User: What is the target, and where does the binder sit on it?

The target sequence is MQTLEALGQLFGAYFHQDWDLDNSDEWEVLESFMRTEPRRARMLPDEIDSVLSTIDTEEQLKSLVIDQLGAYYLADVDGGTYRAWLQEIADRVRAATAG

The starting minibinder is SEEELARESFVERQIKRLHKRFGVEINEESRRFFAELLRKLYEKYKDDREFHRNIQYILKDFKDLWRAGRRGEIEEIAN

The two are predicted to dock like this:
């Protein structure tokens, strides 16, 4: 299993307790991470691919994101999923780095 | 006091979150209503990690019940 260095930094430092008061939305948080730590942010797609290939359930994904990596983002509060949220992060980083 | 300031800061943050994240209209009446309830929740759960991790679920319930006009059920959550 990868060490999840980039996900750990994104979730533990940028999705802090009041992330949604400091930013317009979760995507502004991601943009801030990409702007501030571009080398680490570029690791996100590979880390996310690894996570999604090895973890099968929403319960386990939530535990990783919230309990292990420390995010205050609740992907399921409005009916979403952690799987879709993580995939969208990877997609946005890939789009930003492709050009 | 420091504790009173911390409580009011918590309450203000949650009211901002109700407005910004959940679209609840905040005026004098709704602010007083939610502030009183959030103070009760703070005093009861301020040292509970699970409460702080899950507060946004509670705020979503507040929004749903507020829009449905079910004020009494919101008060029950805080008690």

Model: The target is a CdiI immunity protein domain-containing protein from Nocardioidaceae. Its site combines an acidic stretch, including Asp18 and Asp20 beside Leu21, with a loop carrying Leu74, Asp76, Val77 and Asp78. The binder meets it with helices 1 and 3. All structures and outcomes here are computed, and only experiments could confirm them.

User: What happens with Lys16→Leu in helix 1 and Arg53→Val in helix 3?

Model: This candidate is predicted to boost binding and becomes the running best. Leu16 rests on target Leu21, as the lysine did. Arg53 only grazed target Leu74, whereas Val53 nestles against target Ile66, Tyr72 and Leu74. Binder Arg49 gains hydrogen bonds to the target backbone, while binder Lys20 loses some. Nonpolar side chains plausibly suit these oily surfaces, though neither mutation is tested alone.

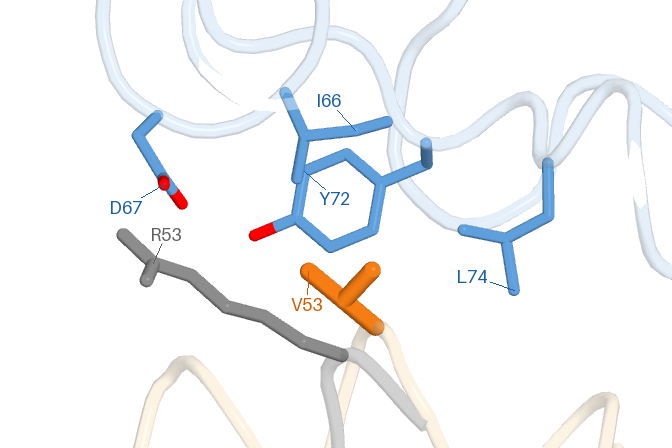
Arg53→Val near target Ile66, Tyr72 and Leu74, with the old side chain gray, the new one orange and target residues blue. Throughout, dashed lines are the polar contacts of just the one model drawn; a bond that most other predictions lack is treated as absent in the text.

User: How about Val24→Ile in a loop, with Lys60→Tyr in helix 3?

Model: The pair is predicted to weaken binding, so neither is kept. Position 24 makes no lasting contact either way. Tyr60 retains the lysine's contact with target Val77 and reaches Asp78, but binder Arg49 and Val53 both lose hold of target Ile66, which may outweigh that gain.

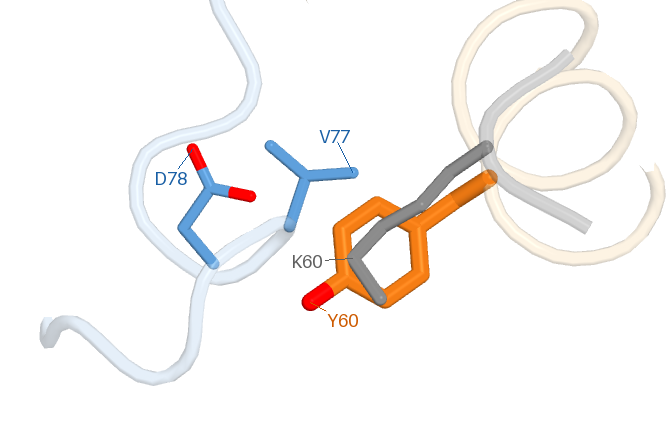
Lys60→Tyr beside target Val77 and Asp78.

User: And Arg49→Lys in a loop, with Gln56→Leu in helix 3?

Model: By the score this is inferior, and the running best stands. Arg49 hydrogen-bonded to the backbone of target Ile66 and Gly70, while Lys49 merely brushes Tyr72. Gln56 bonded to the backbone of target Tyr72 and leaned on Leu74; leucine's side chain cannot hydrogen-bond and hardly reaches the target. New polar contacts from binder Arg21 and Lys60 apparently fail to compensate.

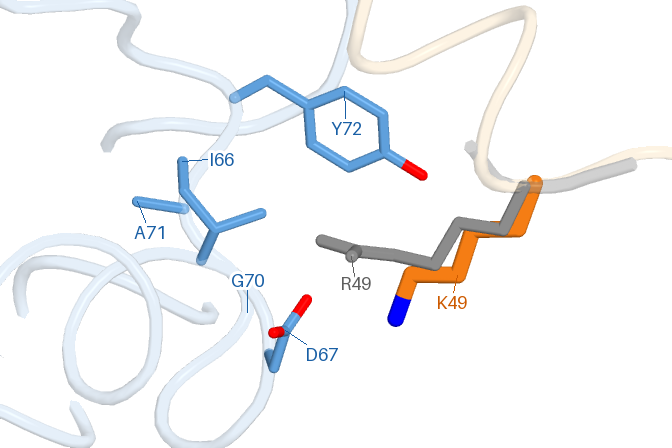
Arg49→Lys near target Ile66, Gly70 and Tyr72.

User: What about Lys60→Tyr with Lys63→Arg, both in helix 3?

Model: Together they are predicted to stabilize the complex, and both join the running best. Tyr60 lies against target Val77, as Lys60 did. Lys63 had no steady partner, but Arg63 forms a salt bridge with target Asp78. Binder Arg21 gains contact with target Trp19, while binder Arg49 and His52 lose hydrogen bonds. Since Tyr60 also appeared in an unsuccessful pair, the new bridge is the likelier explanation.

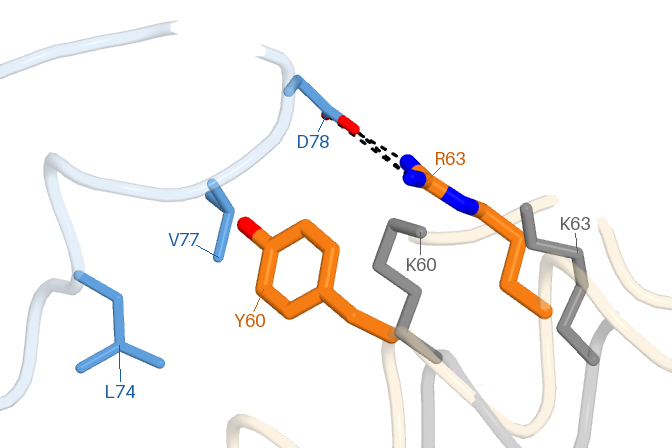
Lys60→Tyr and Lys63→Arg near target Leu74, Val77 and Asp78.

User: What do His52→Gln and Arg63→Asn do in that helix?

Model: They are predicted to diminish binding sharply and are dropped. Position 52 trades contact with target Tyr72 for a hydrogen bond to target Gln17. Short, neutral Asn63 loses the bridge to target Asp78. Binder Val53 and Tyr60 gain some packing, so the missing charge pair is a reasonable suspect.

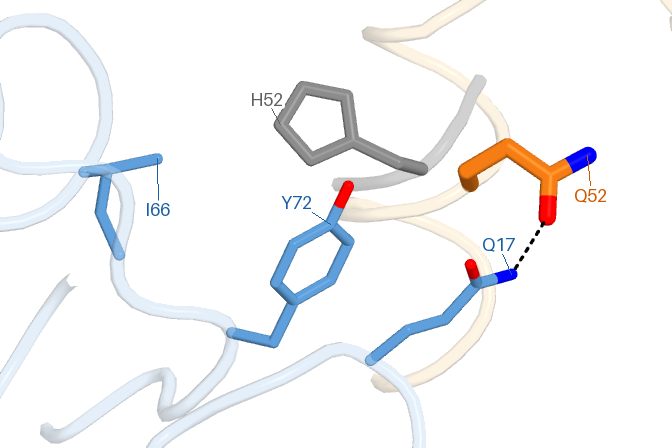
His52→Gln near target Gln17, Ile66 and Tyr72.

User: What of Ala6→Glu in helix 1, with Val24→Ile and Arg49→Pro in loops?

Model: This candidate is predicted to bind more tightly, and all three carry forward. None of these positions steadily touches the target before or after, although binder Tyr60 now also reaches target Leu74. Proline might stiffen its loop, but the contacts do not really explain the gain.

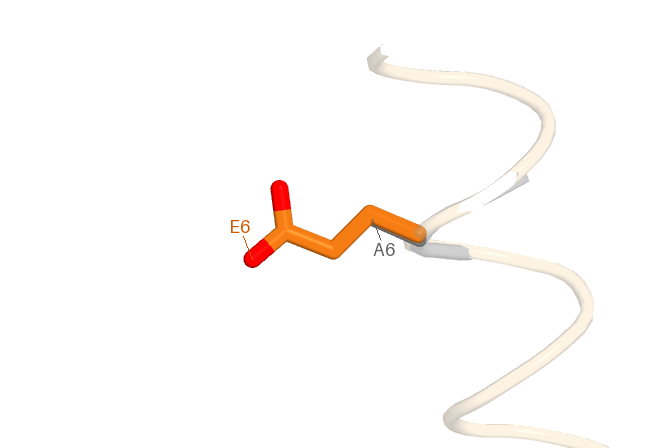
Ala6→Glu, with no target residue close enough to be drawn.

User: How do Arg17→Tyr and Arg21→Lys in helix 1 fare with Val53→Ala in helix 3?

Model: Predicted binding is much weaker, so the running best stays. Arg17 bridged target Asp18 and Asp20, bonded to the Gln17 backbone and touched Leu21; Tyr17 engages only Asp20. Lys21 preserves the salt bridge to target Asp20 but loses Trp19. Val53 by now only skimmed target Ile66 and Leu74, and alanine skims just Ile66. Removing a positive charge from between aspartates probably costs most.

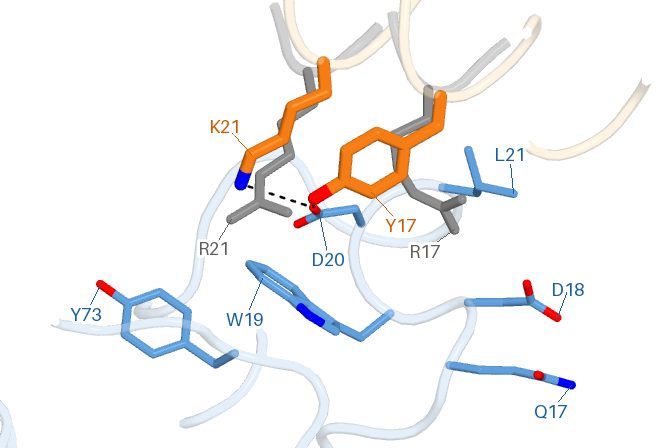
Arg17→Tyr and Arg21→Lys beside target Gln17, Asp18, Trp19, Asp20 and Leu21.

User: Suppose helix 3 takes Val53→Asp, Gln56→Arg and Tyr60→Arg?

Model: That is predicted to destabilize the complex severely, and it is discarded. No reliable pose emerges, so the new contacts are unknown. Previously Val53 sat near target Ile66, Gln56 lay on Tyr72 and Leu74, and Tyr60 covered Leu74 and Val77. This largely nonpolar surface probably tolerates so much added charge poorly.

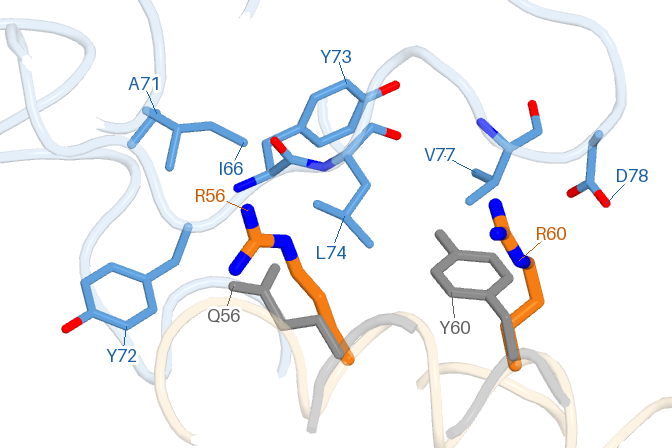
Gln56→Arg and Tyr60→Arg, laid onto the earlier design's pose, near target Tyr72, Leu74, Val77 and Asp78.

User: What comes of Arg13→Gln in helix 1, with Tyr57→His and Arg63→Tyr in helix 3?

Model: The candidate is far inferior by the score and is set aside. Its placement on the target is uncertain. Arg13 and Arg63 had bridged target Asp18 and Asp78, which neutral replacements cannot do. Tyr57 had hydrogen-bonded to target Lys62 and Asp76 while resting on Leu74 and Val77, a span histidine may be too short to cover.

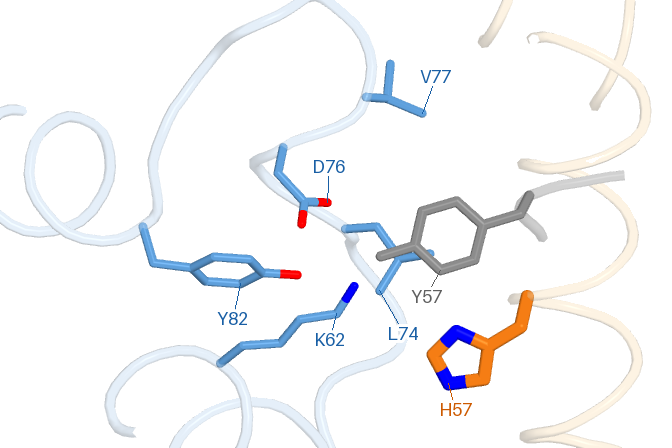
Tyr57→His near target Lys62, Leu74, Asp76 and Val77.

User: And Leu16→Phe in helix 1 with Tyr57→Phe in helix 3?

Model: These are predicted to weaken binding greatly, and neither is retained. Again the pose is unresolved. Phe57 keeps the ring but lacks the hydroxyl for hydrogen bonding to target Lys62 and Asp76. That suggests the hydroxyl matters, though Phe16 could also be too bulky where leucine met target Leu21.

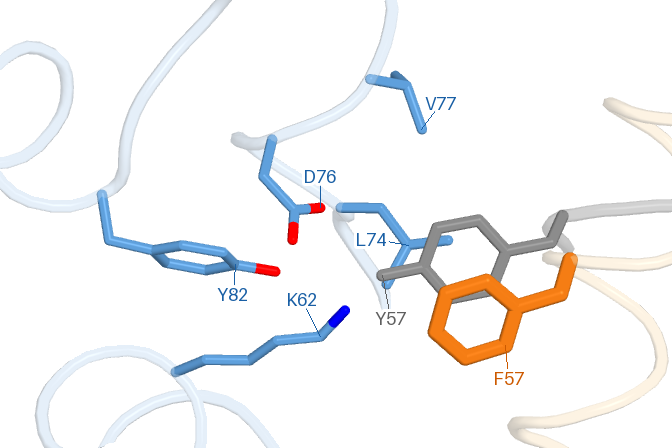
Tyr57→Phe near target Lys62, Leu74, Asp76 and Val77.

User: How does Arg13→Asp in helix 1 do with His52→Ile in helix 3?

Model: A large loss of binding is predicted, leaving the running best unchanged. Ile52 touches target Tyr72 as histidine did. Asp13, however, gives up contact with target Leu21 and replaces the salt bridge to Asp18 with a negative charge close to it. Repulsion is the likely cause.

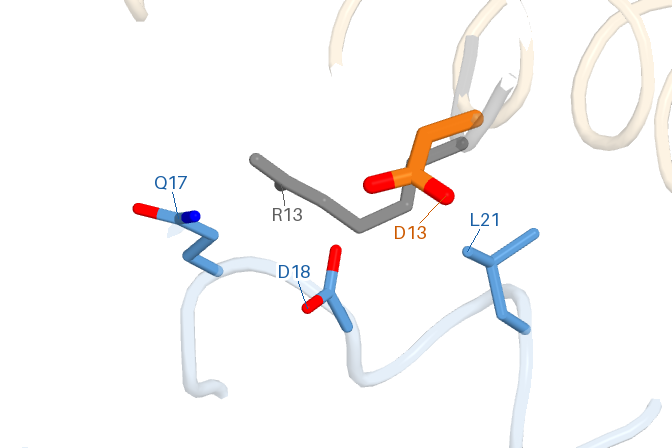
Arg13→Asp beside target Gln17, Asp18 and Leu21.

User: What if Val53→Arg and Tyr60→Lys restore those starting residues in helix 3?

Model: The result is predicted to bind far more weakly, so valine and tyrosine remain. Arg53 does lean on target Ile66, but Lys60 holds only Val77, losing Leu74. Binder His52 and Gln56 stop packing against target Tyr72, although Gln56 bonds to its backbone. Poorer coverage of the nonpolar patch may be responsible.

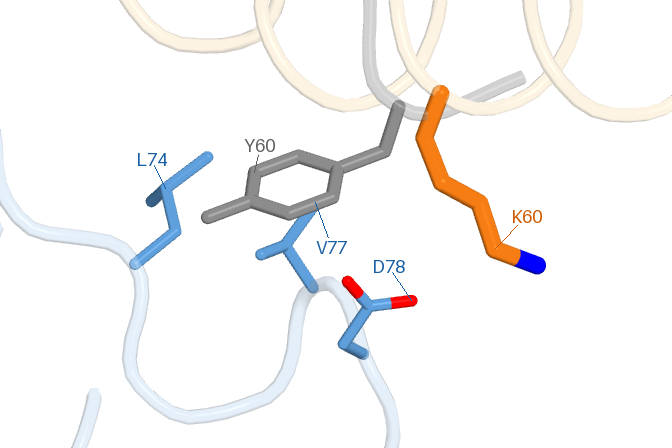
Tyr60→Lys near target Leu74, Val77 and Asp78.

User: What about Tyr60→Phe and Arg63→Ile in the same helix?

Model: They are predicted to diminish binding markedly and are not adopted. Phe60 keeps target Val77 but loses Leu74, and Ile63 finds no partner where arginine bridged target Asp78. As with Asn63, a steep decline accompanies losing that bridge, which supports its importance without isolating it.

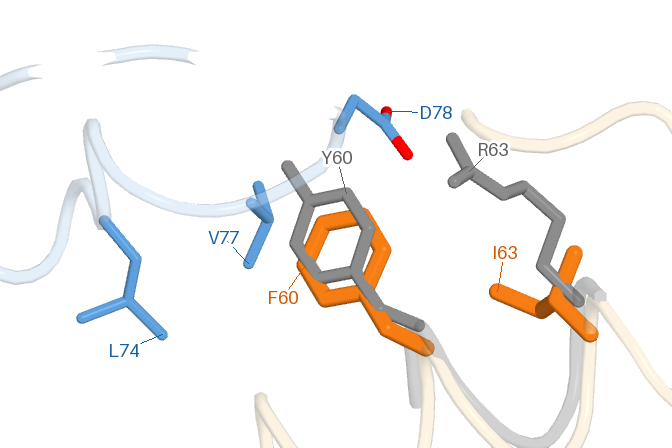
Tyr60→Phe and Arg63→Ile near target Leu74, Val77 and Asp78.

User: How about Arg17→Asn in helix 1 and Tyr57→Asp in helix 3?

Model: This pair is predicted to destabilize the complex heavily and is left behind. There is no dependable pose to inspect. Asparagine cannot reproduce Arg17's bridges to target Asp18 and Asp20. Asp57 removes the ring from target Leu74 and Val77 and may bring negative charge near Asp76.

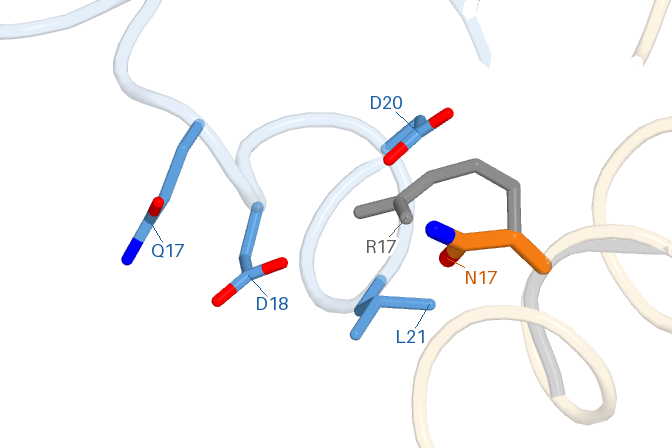
Arg17→Asn, laid onto the earlier design's pose, near target Gln17, Asp18, Asp20 and Leu21.

User: And Arg21→Met in helix 1 with Tyr57→Glu in helix 3?

Model: The score rates this far inferior, so the running best holds. Its docking is also uncertain. Methionine lacks the charge that paired Arg21 with target Asp20. Glu57 could in principle pair with target Lys62, but it offers no ring for Leu74 and Val77 and might repel Asp76.

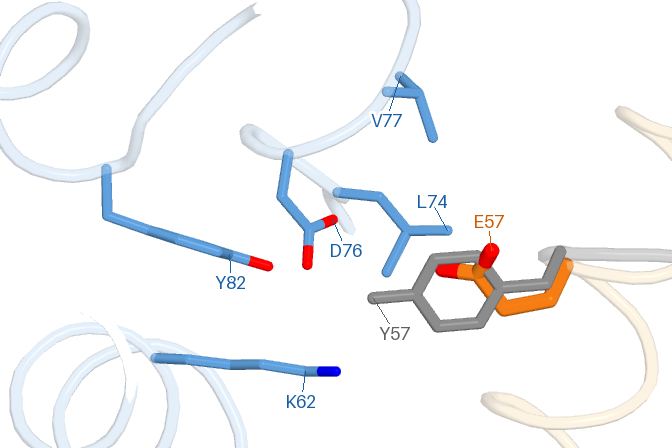
Tyr57→Glu, laid onto the earlier design's pose, near target Lys62, Leu74, Asp76 and Val77.

User: What happens with Arg13→Leu and Arg21→Gln in helix 1?

Model: Binding is predicted to weaken substantially, and both are rejected. Leu13 still touches target Leu21 and Gln21 still touches target Asp20, but the salt bridges to Asp18 and Asp20 disappear. Contact with target Trp19 goes too, and binder Arg17 leaves target Leu21. Packing alone seems insufficient on this acidic stretch.

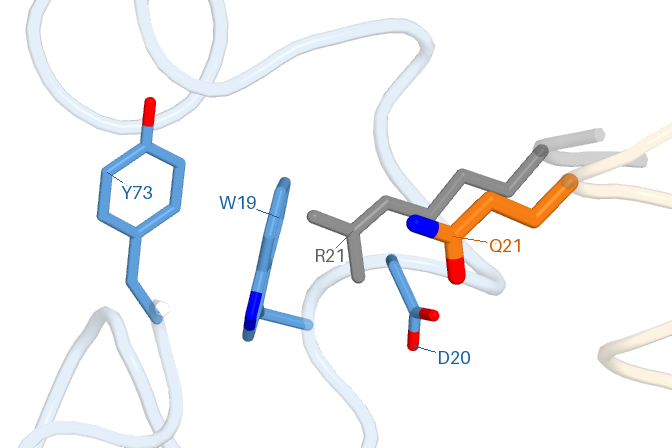
Arg21→Gln near target Trp19, Asp20 and Tyr73.

User: Which design is best overall?

Model: It is the one carrying Ala6→Glu, Lys16→Leu, Val24→Ile, Arg49→Pro, Arg53→Val, Lys60→Tyr and Lys63→Arg. It is predicted to bind far more tightly than the start, with a confidently modelled interface.

Its sequence is SEEELERESFVERQILRLHKRFGIEINEESRRFFAELLRKLYEKYKDDPEFHVNIQYILYDFRDLWRAGRRGEIEEIAN

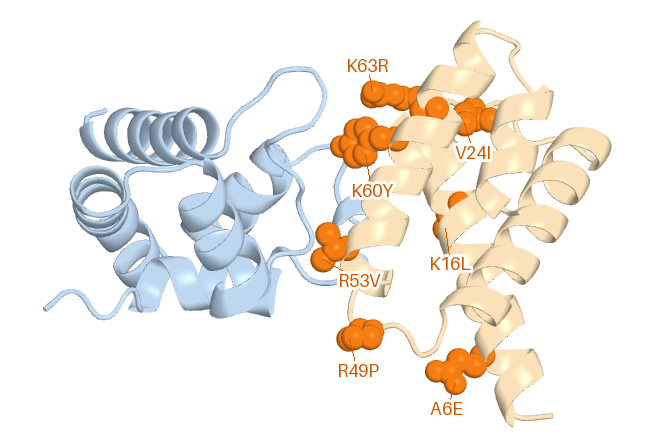
The whole final complex, with the target pale blue, the binder pale orange and side chains that differ from the start as orange spheres.

User: So what does this target want from a binder?

Model: The predictions favor arginines at binder positions 13, 17 and 21, facing target Asp18 and Asp20, with Leu16 against target Leu21. On helix 3 they favor Tyr57, which combines packing with hydrogen bonds to target Lys62 and Asp76; every candidate replacing it loses a reliable pose. Around it, uncharged His52, Val53, Gln56 and Tyr60 line the target's Ile66, Tyr72, Leu74 and Val77 patch, and Arg63 pairs with target Asp78. Binder Asp64 also lies near that aspartate, an untested possible repulsion.

Because the mutations come in groups, individual roles remain inferences. Still, the predictions disfavor neutralizing or reversing those arginines, crowding the nonpolar patch with charge, and giving up Tyr57's ring or hydroxyl.